# Shaping a nanobody against a SPOR domain-containing protein

A leucine on one strand of the target lies within reach of all three of the starting nanobody's binding loops, with two lysines and a glutamate nearby. The target is a SPOR domain-containing protein from Roseobacteraceae, and the sequence may represent a single domain of it. Every structure and every verdict on binding here comes from computation rather than experiment.

Target sequence: MTPQKRIPLSLLGAATGLILASLATGAQAACYVEFKAKKDNPLQLFHEVVRIEGPCTQANARAQLQQRLARQGITLLKVMSVRDE

Starting nanobody (VHH): DVQLVESGGGLVQPGGSLRLSCAASGRTFSNYARGWFRQAPGKEREFVVAIFNPSGDDDAVSLEGRFTISRDNAKNTVYLQINSLRPEDTAVYYCASMPLPSVQNPGKDPPEVYWGQGTLVTVSS

This is the structural model for those sequences.
């Protein structure tokens, strides 16, 4: 219950340079990826748009989605578009 | 319910072309994908090509460029064009119609997939 009152050290120390600059990049563009995918047993087809992290490129979209979908047993078929908004 | 009937299978020589048809009857669903799948002897069923957006043909994804899907909405029919046929294309080809679930909220039950009876394509070796 007693909250940690020792935050001032970290906030003061972390206020120099890069970290604050990164946090101050206000309007973070969201990267949206339109893709098509499939899953077997049972057969399912997917066509939708999701948000991804990192560079908004075809290569990053394919790599990130392929890994994320594979954890669900879903095979990425094609990245249709990548949109930085 | 939807009934799907494939036609156009047969014996072809390597390098040839073949066009398969899949006529749908009964209630059609405007938001369902239409696709082609195949199963060769001793292999699992394989995705060939599908139209994911019922409103446009430019929304298709195929296994290879040799496979092209198109549709005639007036006839409620989709077509599979197979070019540059190879002996490894020998298989039973099935058409299918299915809804598109979300990867974020997969349904409790598998989506209903409507299958045709299949049409055999044999490519001589």
């Amino acid at each position: 219950m007693t909250p940690q009152k020792r935050i001032p050290l970290s906030l003061l120390g972390a206020a120099t340079g890069l970290i604050l600059a990164s946090l101050a990049t206000g309007a973070q563009a969201a990267c949206y990826v339109e893709f098509k995918a499939k899953k077997d047993n049972p057969l399912q087809l997917f066509h939708e748009v999701v948000r991804i992290e990192g560079p908004c490129t075809q290569a990053n979209a394919r790599a990130q989605l392929q890994q994320r979908l594979a954890r669900q047993g879903i095979t990425l078929l094609k990245v249709m578009s990548v949109r930085d908004e | 319910d939807v009934q799907l009937v494939e036609s156009g299978g047969g014996l072809v020589q390597p390098g040839g072309s073949l066009r398969l048809s899949c006529a749908a009857s009964g209630r059609t669903f405007s938001n369902y994908a239409r696709g082609w799948f195949r199963q060769a002897p001793g292999k699992e069923r394989e995705f060939v090509v599908a139209i994911f957006n019922p409103s446009g043909d430019d929304d298709a994804v195929s296994l290879e460029g040799r496979f092209t899907i198109s549709r005639d909405n007036a006839k409620n029919t989709v077509y599979l064009q197979i070019n540059s046929l190879r002996p490894e294309d020998t298989a039973v080809y099935y058409c299918a119609s299915m809804p598109l679930p979300s990867v974020q909220n997969p349904g409790k039950d598998p989506p209903e997939v409507y299958w045709g009876q299949g049409t055999l394509v044999t490519v001589s070796s």

Residues are numbered sequentially along each chain, not by an antibody scheme. The site centres on the target's strand from Gln44 to Glu48, which includes that leucine, Leu45. Lys36, Lys38, Leu77 and Lys78 lie on other strands, Pro42 and Leu43 in a loop, and Leu69 and Gln72 in helical structure. Each candidate is made from the running best and compared with it, and mutations are always in the binder.

## 1. Pro101→Arg

Pro101, in CDR3, rests against the target's Gln44 and Phe46. The candidate is superior by the score and becomes the running best. Arginine keeps both contacts, and the backbones of binder residues 101 and 99 now hydrogen-bond to the backbone of target Leu45. Proline has no amide hydrogen to donate, so removing it probably lets the loop pair with the target strand.

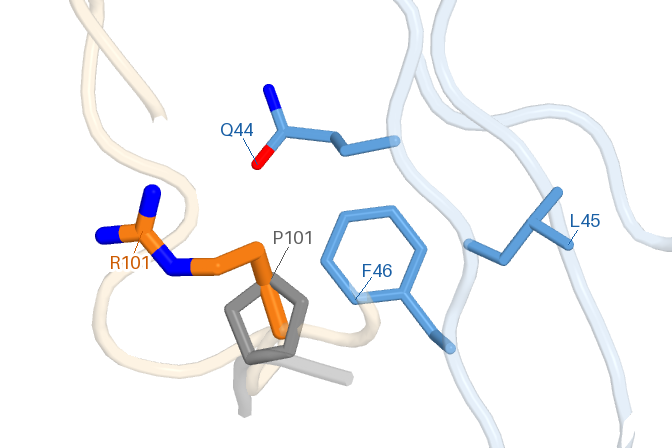
Pro101→Arg beside Gln44, Leu45 and Phe46, with the old side chain in gray, the new one in orange and target residues in blue. Each close-up shows one of several predicted models, with close polar atoms joined by dashes; the description keeps to bonds found in a majority of the models.

## 2. Phe52→Leu and Asp59→Ile

In CDR2, Phe52 lies against the target's Lys36, Leu45 and Phe46, while Asp59 holds Lys36 through a salt bridge and a backbone hydrogen bond. The pair brings a predicted loss. Leucine no longer reaches Phe46, isoleucine finds no lasting partner, and framework Val61 leaves the target's Lys36 and Lys78. Either the missing ring or the missing charge could be responsible.

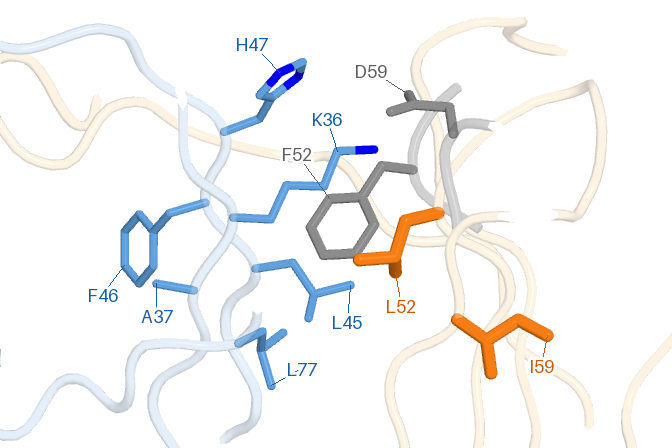
Phe52→Leu and Asp59→Ile with target Lys36, Leu45, Phe46 and His47.

## 3. Ala33→Trp

Ala33, in CDR1, only grazes the target's Leu45. Tryptophan here is predicted to destabilize the complex severely. No reliable binding arrangement emerges, so there are no new contacts to interpret, although the large indole may simply not fit.

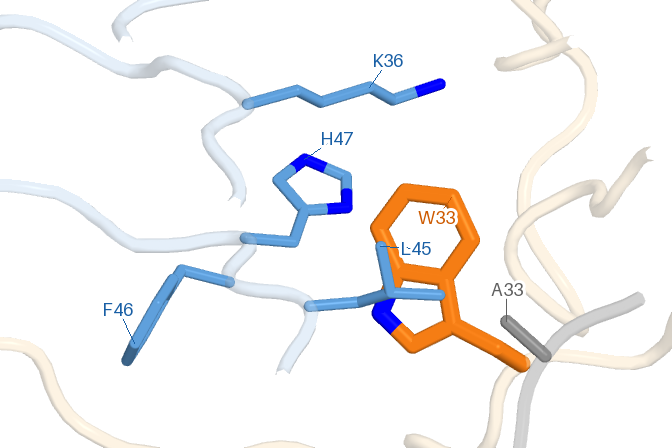
Ala33→Trp near target Lys36, Leu45, Phe46 and His47.

## 4. Leu100→Gly and Pro106→Gly

Within CDR3, Leu100 covers the target's Leu45 and Pro106 meets its Phe46. The double glycine candidate is inferior by the score. Both glycines make only marginal contact, and the backbone bonds from binder Pro99 to target Leu45 and from binder Val103 to target Gln72 disappear. Lost nonpolar surface and a more flexible loop plausibly outweigh a few gains elsewhere.

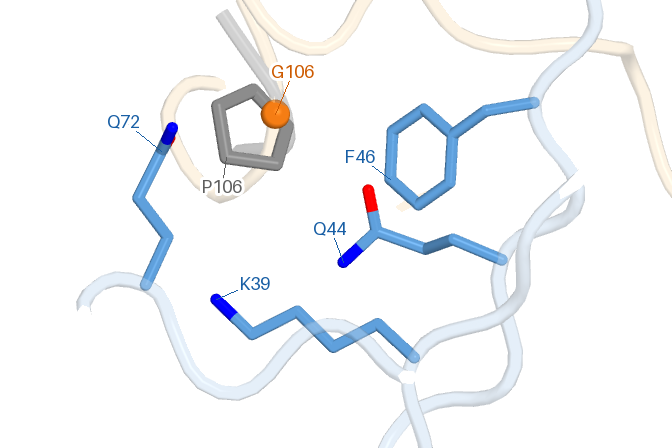
Pro106→Gly with target Gln44, Phe46 and Gln72.

## 5. Phe52→Glu and Val113→Leu

Phe52 sits against the target's Lys36, Leu45 and Phe46, and Val113 of CDR3 touches its Leu43. A large predicted loss follows. The modelled complex is too uncertain to yield contacts. Placing a charge among nonpolar groups is a likely cost, but the effect of Leu113 cannot be separated from it.

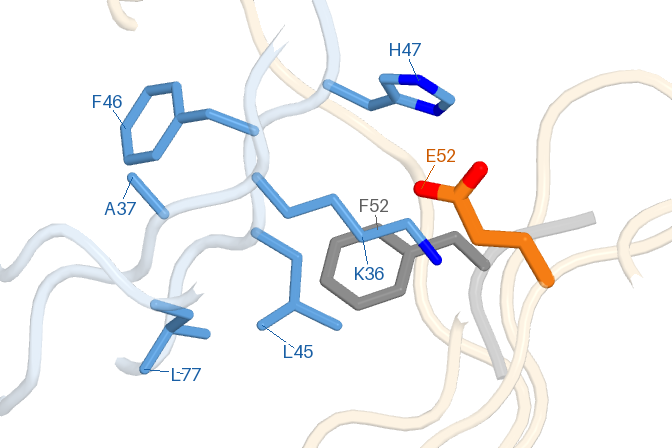
Phe52→Glu near target Lys36, Leu45, Phe46 and His47.

## 6. Phe52→Tyr

This mutation adds a hydroxyl to the ring that meets the target's Lys36, Leu45 and Phe46. By the score, the candidate is inferior. Tyrosine keeps those partners, reaches His47 and hydrogen-bonds to the backbone of target Ala37, so the contacts do not explain the loss. The new bond may not repay the cost of taking the hydroxyl out of water.

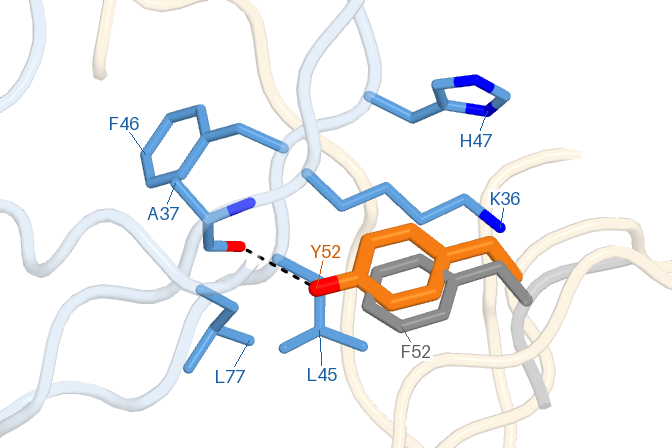
Phe52→Tyr with target Lys36, Ala37, Leu45, Phe46 and His47.

## 7. Phe52→Pro

Proline replaces the same CDR2 ring, the partner of target Lys36, Leu45 and Phe46. The mutation is predicted to destabilize the complex. The binder shifts, Pro52 touches only Lys36 and His47, and the salt bridge from binder Asp59 to Lys36 breaks. Binder Gln104 gains contacts along target residues 48 to 50, but these apparently cannot replace the ring's cover of Leu45.

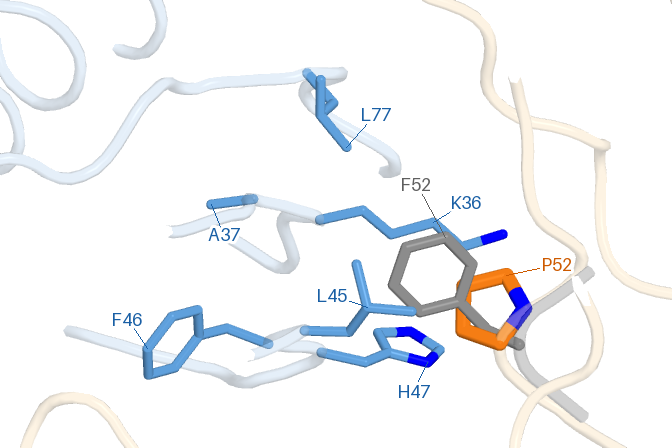
Phe52→Pro with target Lys36, Leu45, Phe46 and His47.

## 8. Pro99→Glu

Pro99, in CDR3, shares a backbone hydrogen bond with the target's Leu45. The score is essentially unchanged, and the running best stays. Glutamate makes no persistent contact, but binder Gln104 bonds to target Glu48 and binder Pro111 settles against target Pro42 and Gln44. These gains may offset the lost bond and other small losses along the loop.

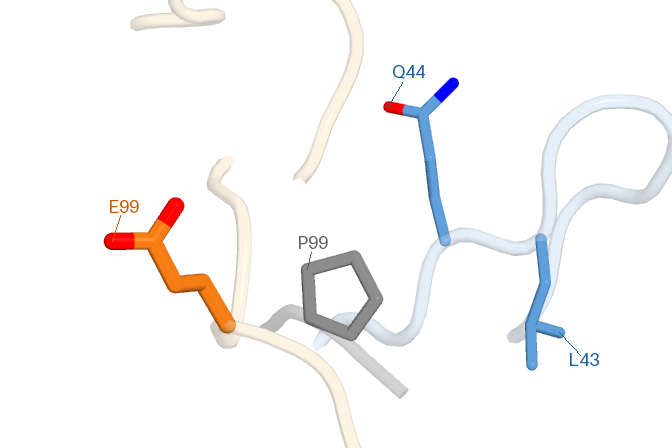
Pro99→Glu near target Leu43 and Gln44.

## 9. Val103→Ala

Val103 of CDR3 nestles among the target's Phe35, Phe46, Glu48, Leu69 and Ile74, with backbone hydrogen bonds to Glu48 and Gln72. The candidate scores about level with the running best and is not carried forward. Alanine merely brushes Glu48, and the contacts do not explain why losing so much costs so little. A residue with many neighbours is not necessarily essential.

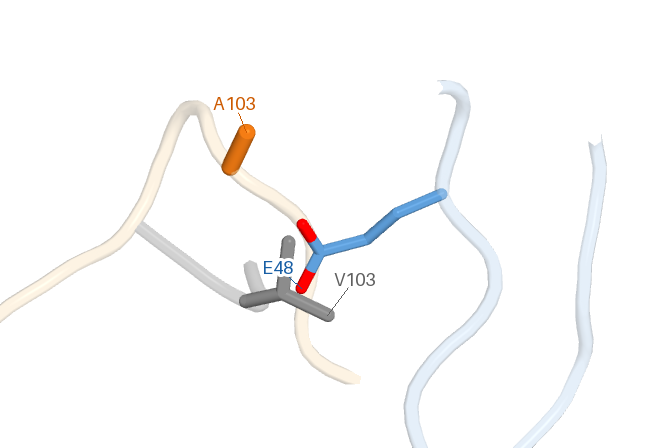
Val103→Ala beside target Glu48, with the old binder superimposed on the new pose.

## 10. Ser102→Arg

Ser102, also in CDR3, hydrogen-bonds to the target's Glu48. Arginine gives neither a predicted gain nor a loss, so serine stays. The new side chain lies against Glu48 without forming a salt bridge. Opposite charges need suitable geometry as well as proximity, which may be lacking here.

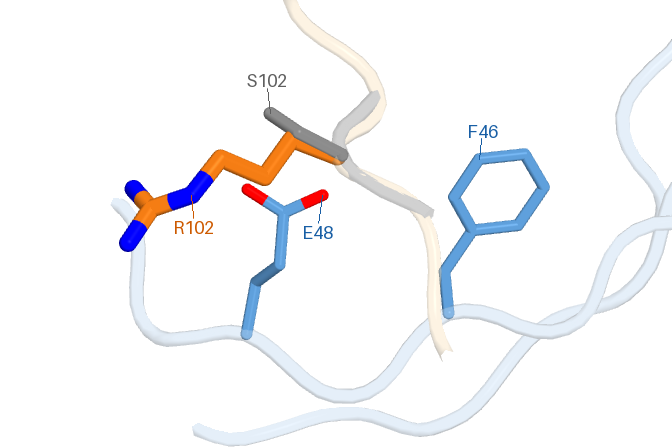
Ser102→Arg with target Phe46 and Glu48.

## 11. Asp59→Glu and Leu100→Ile

Asp59 in CDR2 pairs with the target's Lys36, and Leu100 in CDR3 covers its Leu45. Together the mutations are predicted to stabilize the complex, and both enter the running best. Glu59 keeps the backbone bond to Lys36, moves its salt bridge to Lys78 and touches Met80. Ile100 stays on Leu45, while binder Phe52 gains target His47 and binder Pro99 gains target Gln44. Glutamate's longer reach is an appealing explanation, but neither mutation is tested alone.

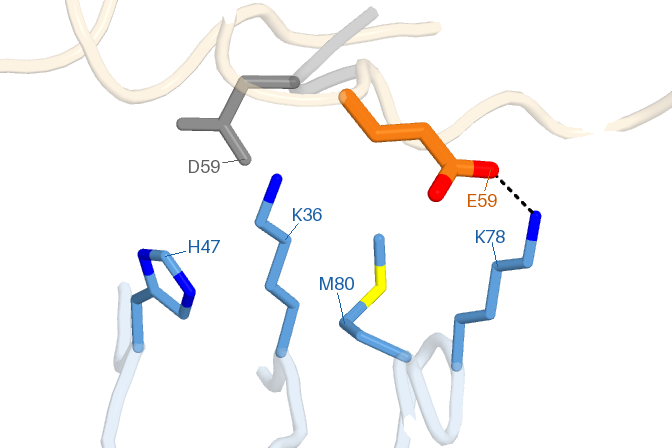
Asp59→Glu with target Lys36, His47, Lys78 and Met80.

## 12. Phe52→Asp

Phe52 now lies against the target's Lys36, Leu45 and His47. With aspartate, the candidate is far inferior by the score. The loss comes despite a salt bridge to Lys36, a hydrogen bond to His47 and continued contact with Leu45. A small carboxylate is costly to strip of water and probably a poor substitute for a broad nonpolar face.

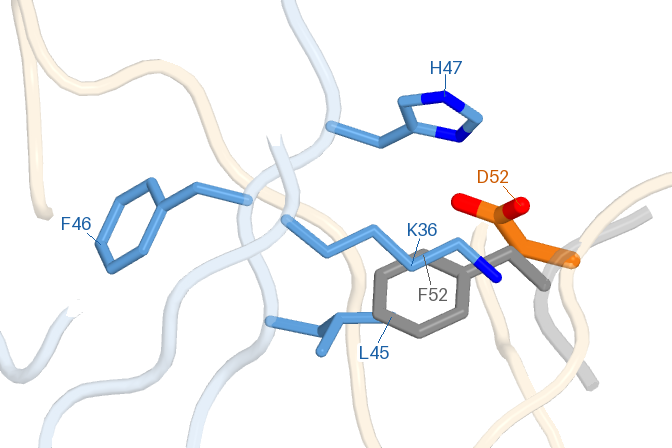
Phe52→Asp with target Lys36, Leu45, Phe46 and His47.

## 13. Arg101→Val

Arg101 touches the target's Gln44 and Phe46 and bonds to Leu45 through the backbone. Valine leaves the score about where it was, and arginine is retained. All of these interactions survive. This suggests that the earlier gain at this position comes from replacing proline with a residue that can donate a backbone hydrogen bond, with little owed to charge.

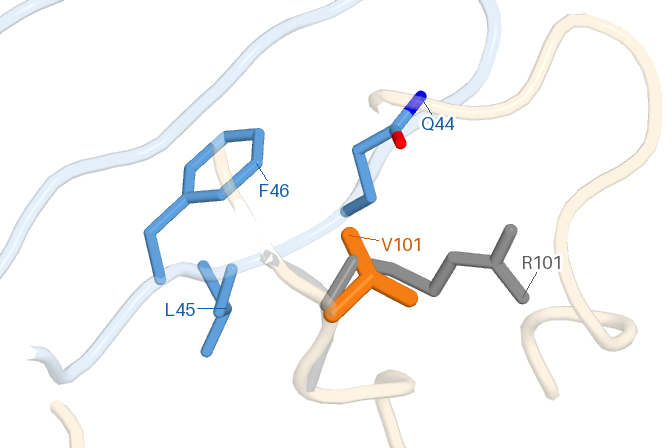
Arg101→Val with target Gln44, Leu45 and Phe46.

## 14. Ala50→Phe and Ile100→Gln

Ala50 in CDR2 scarcely reaches the target's Leu45, whereas Ile100 rests on it. The result is a predicted loss. Phe50 does contact Leu45, but Gln100 only skims Leu45 and His47, and binder Pro99 loses its backbone bond to the strand. The polar glutamine may suit this patch poorly, or the added ring may displace CDR3.

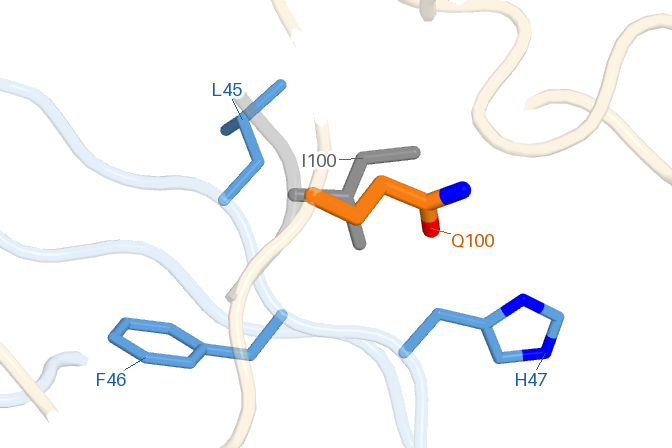
Ile100→Gln with target Leu45, Phe46 and His47.

## 15. Phe52→Leu and Ile100→Val

Both original residues touch the target's Leu45, and Phe52 also meets Lys36 and His47. The smaller pair is predicted to destabilize the complex greatly. Leu52 keeps the same partners, but Val100 moves from Leu45 to Phe46 and His47. Binder Pro99 loses its hold on the strand, and binder Val113 leaves target Leu43. Shrinking two neighbours of Leu45 at once probably loosens the fit around it.

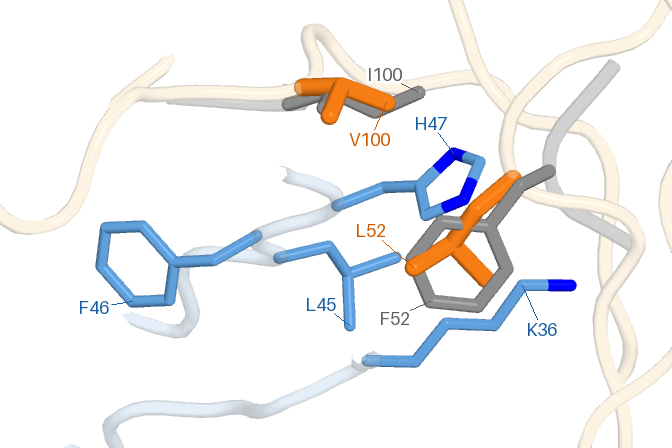
Phe52→Leu and Ile100→Val with target Lys36, Leu45, Phe46 and His47.

## 16. Phe52→Pro and Pro110→Glu

Phe52 contacts the target's Lys36, Leu45 and His47, and Pro110 in CDR3 leans on its Pro42. This candidate falls far below the running best by the score. Glu110 still meets Pro42, but Pro52 has no stable contact, and binder Val61 leaves target Leu77. The missing ring probably contributes, since Pro52 alone is also unfavorable, though the glutamate may add to the cost.

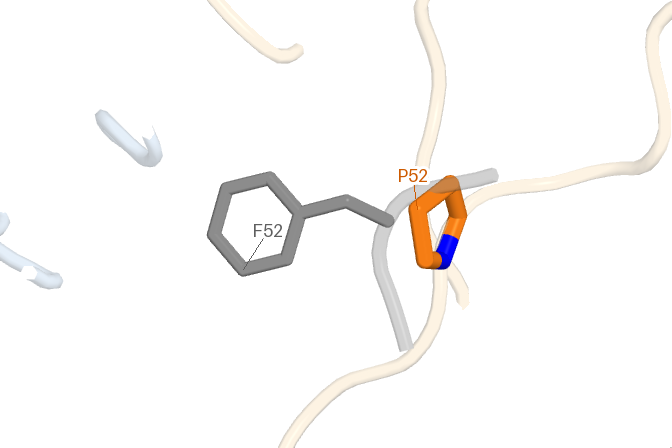
Phe52→Pro, with the old binder superimposed on the new pose and no target residue near enough to be drawn.

## 17. Phe52→Tyr and Ser102→Thr

Phe52 lies on the target's Lys36, Leu45 and His47, while Ser102 at this stage only brushes Phe46 and Glu48. The predicted loss is large. Tyrosine again bonds to the backbone of target Ala37, and threonine rests on Glu48. Binder Arg101 gains a backbone bond to target His47, but both it and Pro99 leave Gln44. The direction matches that of tyrosine alone, although the contacts do not account for the size.

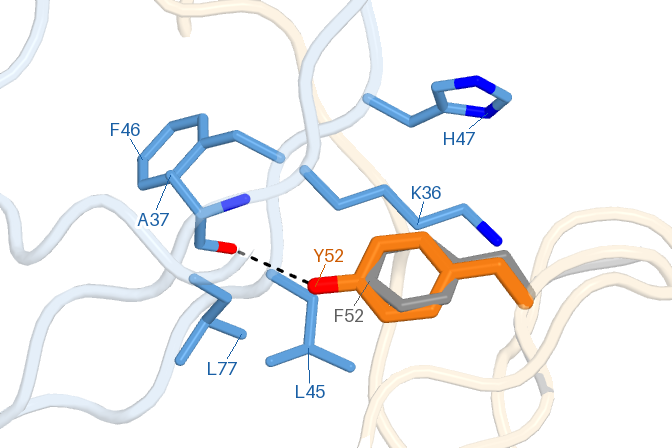
Phe52→Tyr with target Lys36, Ala37, Leu45 and His47.

## 18. Met98→Ile

Met98, near the start of CDR3, lies across the target's Leu43 and Leu45. Isoleucine yields a predicted gain and joins the running best. It keeps both leucines and adds Gln44, which binder Pro99 gives up. A compact, β-branched side chain may fit this nonpolar surface more snugly than flexible methionine and favor an extended backbone.

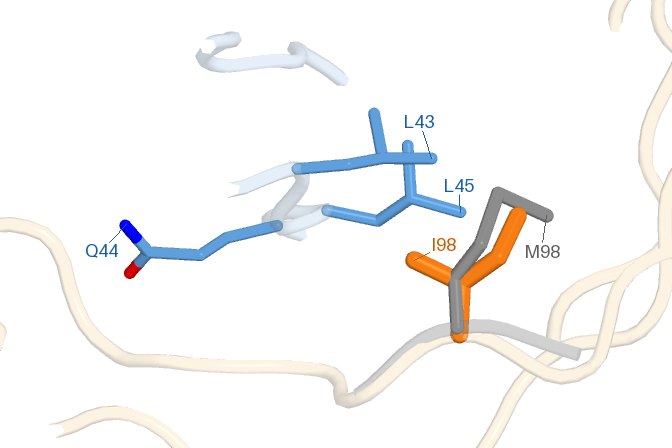
Met98→Ile with target Leu43, Gln44 and Leu45.

## 19. Asp58→Tyr and Glu59→Asp

In CDR2, Asp58 forms a salt bridge with the target's Lys36, while Glu59 bridges to Lys78, touches Met80 and makes a backbone bond with Lys36. The candidate is inferior by the score. Tyr58 finds no steady partner. Asp59 takes over the Lys36 salt bridge but sits near the like charge of target Glu34, and contact with Met80 is lost. Two acids, each serving its own lysine, appear to suit the site better than one.

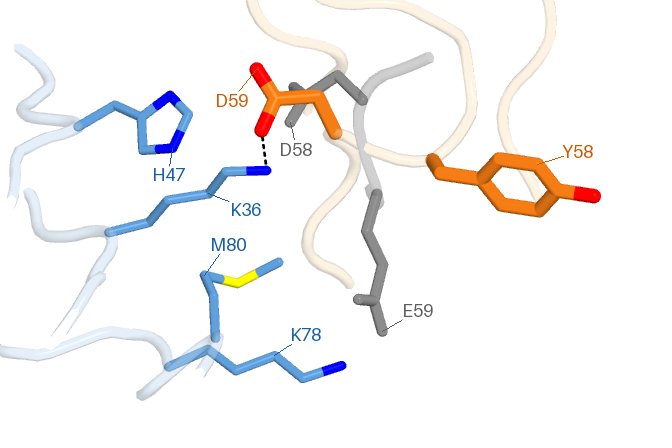
Glu59→Asp and Asp58→Tyr with target Lys36, Lys78 and Met80.

## The resulting design

The best design overall is candidate 18, which carries Asp59→Glu, Met98→Ile, Leu100→Ile and Pro101→Arg. It is far superior to the start by the score, although its predicted interface is only moderately confident.

Final sequence: DVQLVESGGGLVQPGGSLRLSCAASGRTFSNYARGWFRQAPGKEREFVVAIFNPSGDDEAVSLEGRFTISRDNAKNTVYLQINSLRPEDTAVYYCASIPIRSVQNPGKDPPEVYWGQGTLVTVSS

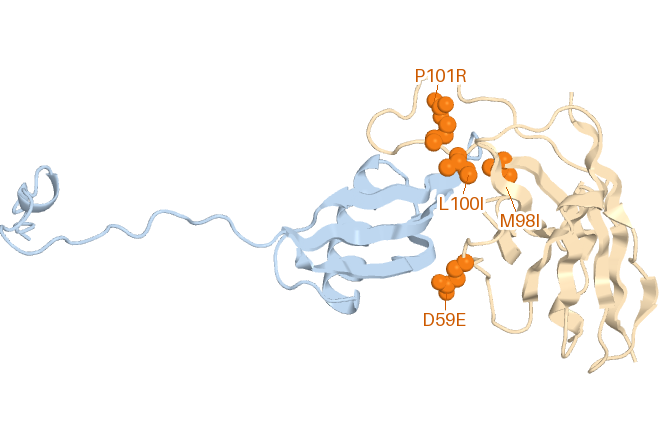
The whole final complex, with the target in pale blue, the binder in pale orange and the side chains that differ from the start as orange spheres.

## What the target asks of a binder

The predictions favor nonpolar cover for the target's Leu43 and Leu45. Phenylalanine at binder position 52 outperforms every replacement tried, isoleucine is preferred to methionine at 98, and leucine or isoleucine serves at 100. Binder Phe37, Val113 and Trp115 surround Leu43, while Phe47 and Val61 meet the target's Leu77, though none of these is tested alone.

The predictions also favor backbone pairing with Leu45 from binder position 101, where arginine and valine do about equally well. Acids at binder positions 58 and 59 complement the target's Lys36 and Lys78, with glutamate at 59 supplying the longer reach. Positions 99, 102 and 103 each tolerate the single substitution tried alone.

The changes to avoid, by these predictions, are proline at 101, tryptophan at 33, and charge, a hydroxyl or proline at 52, even when new polar bonds form. Candidates that shrink position 100, make it polar or remove an acid from 58 or 59 also fare worse, although each carries a second mutation that may share the cost.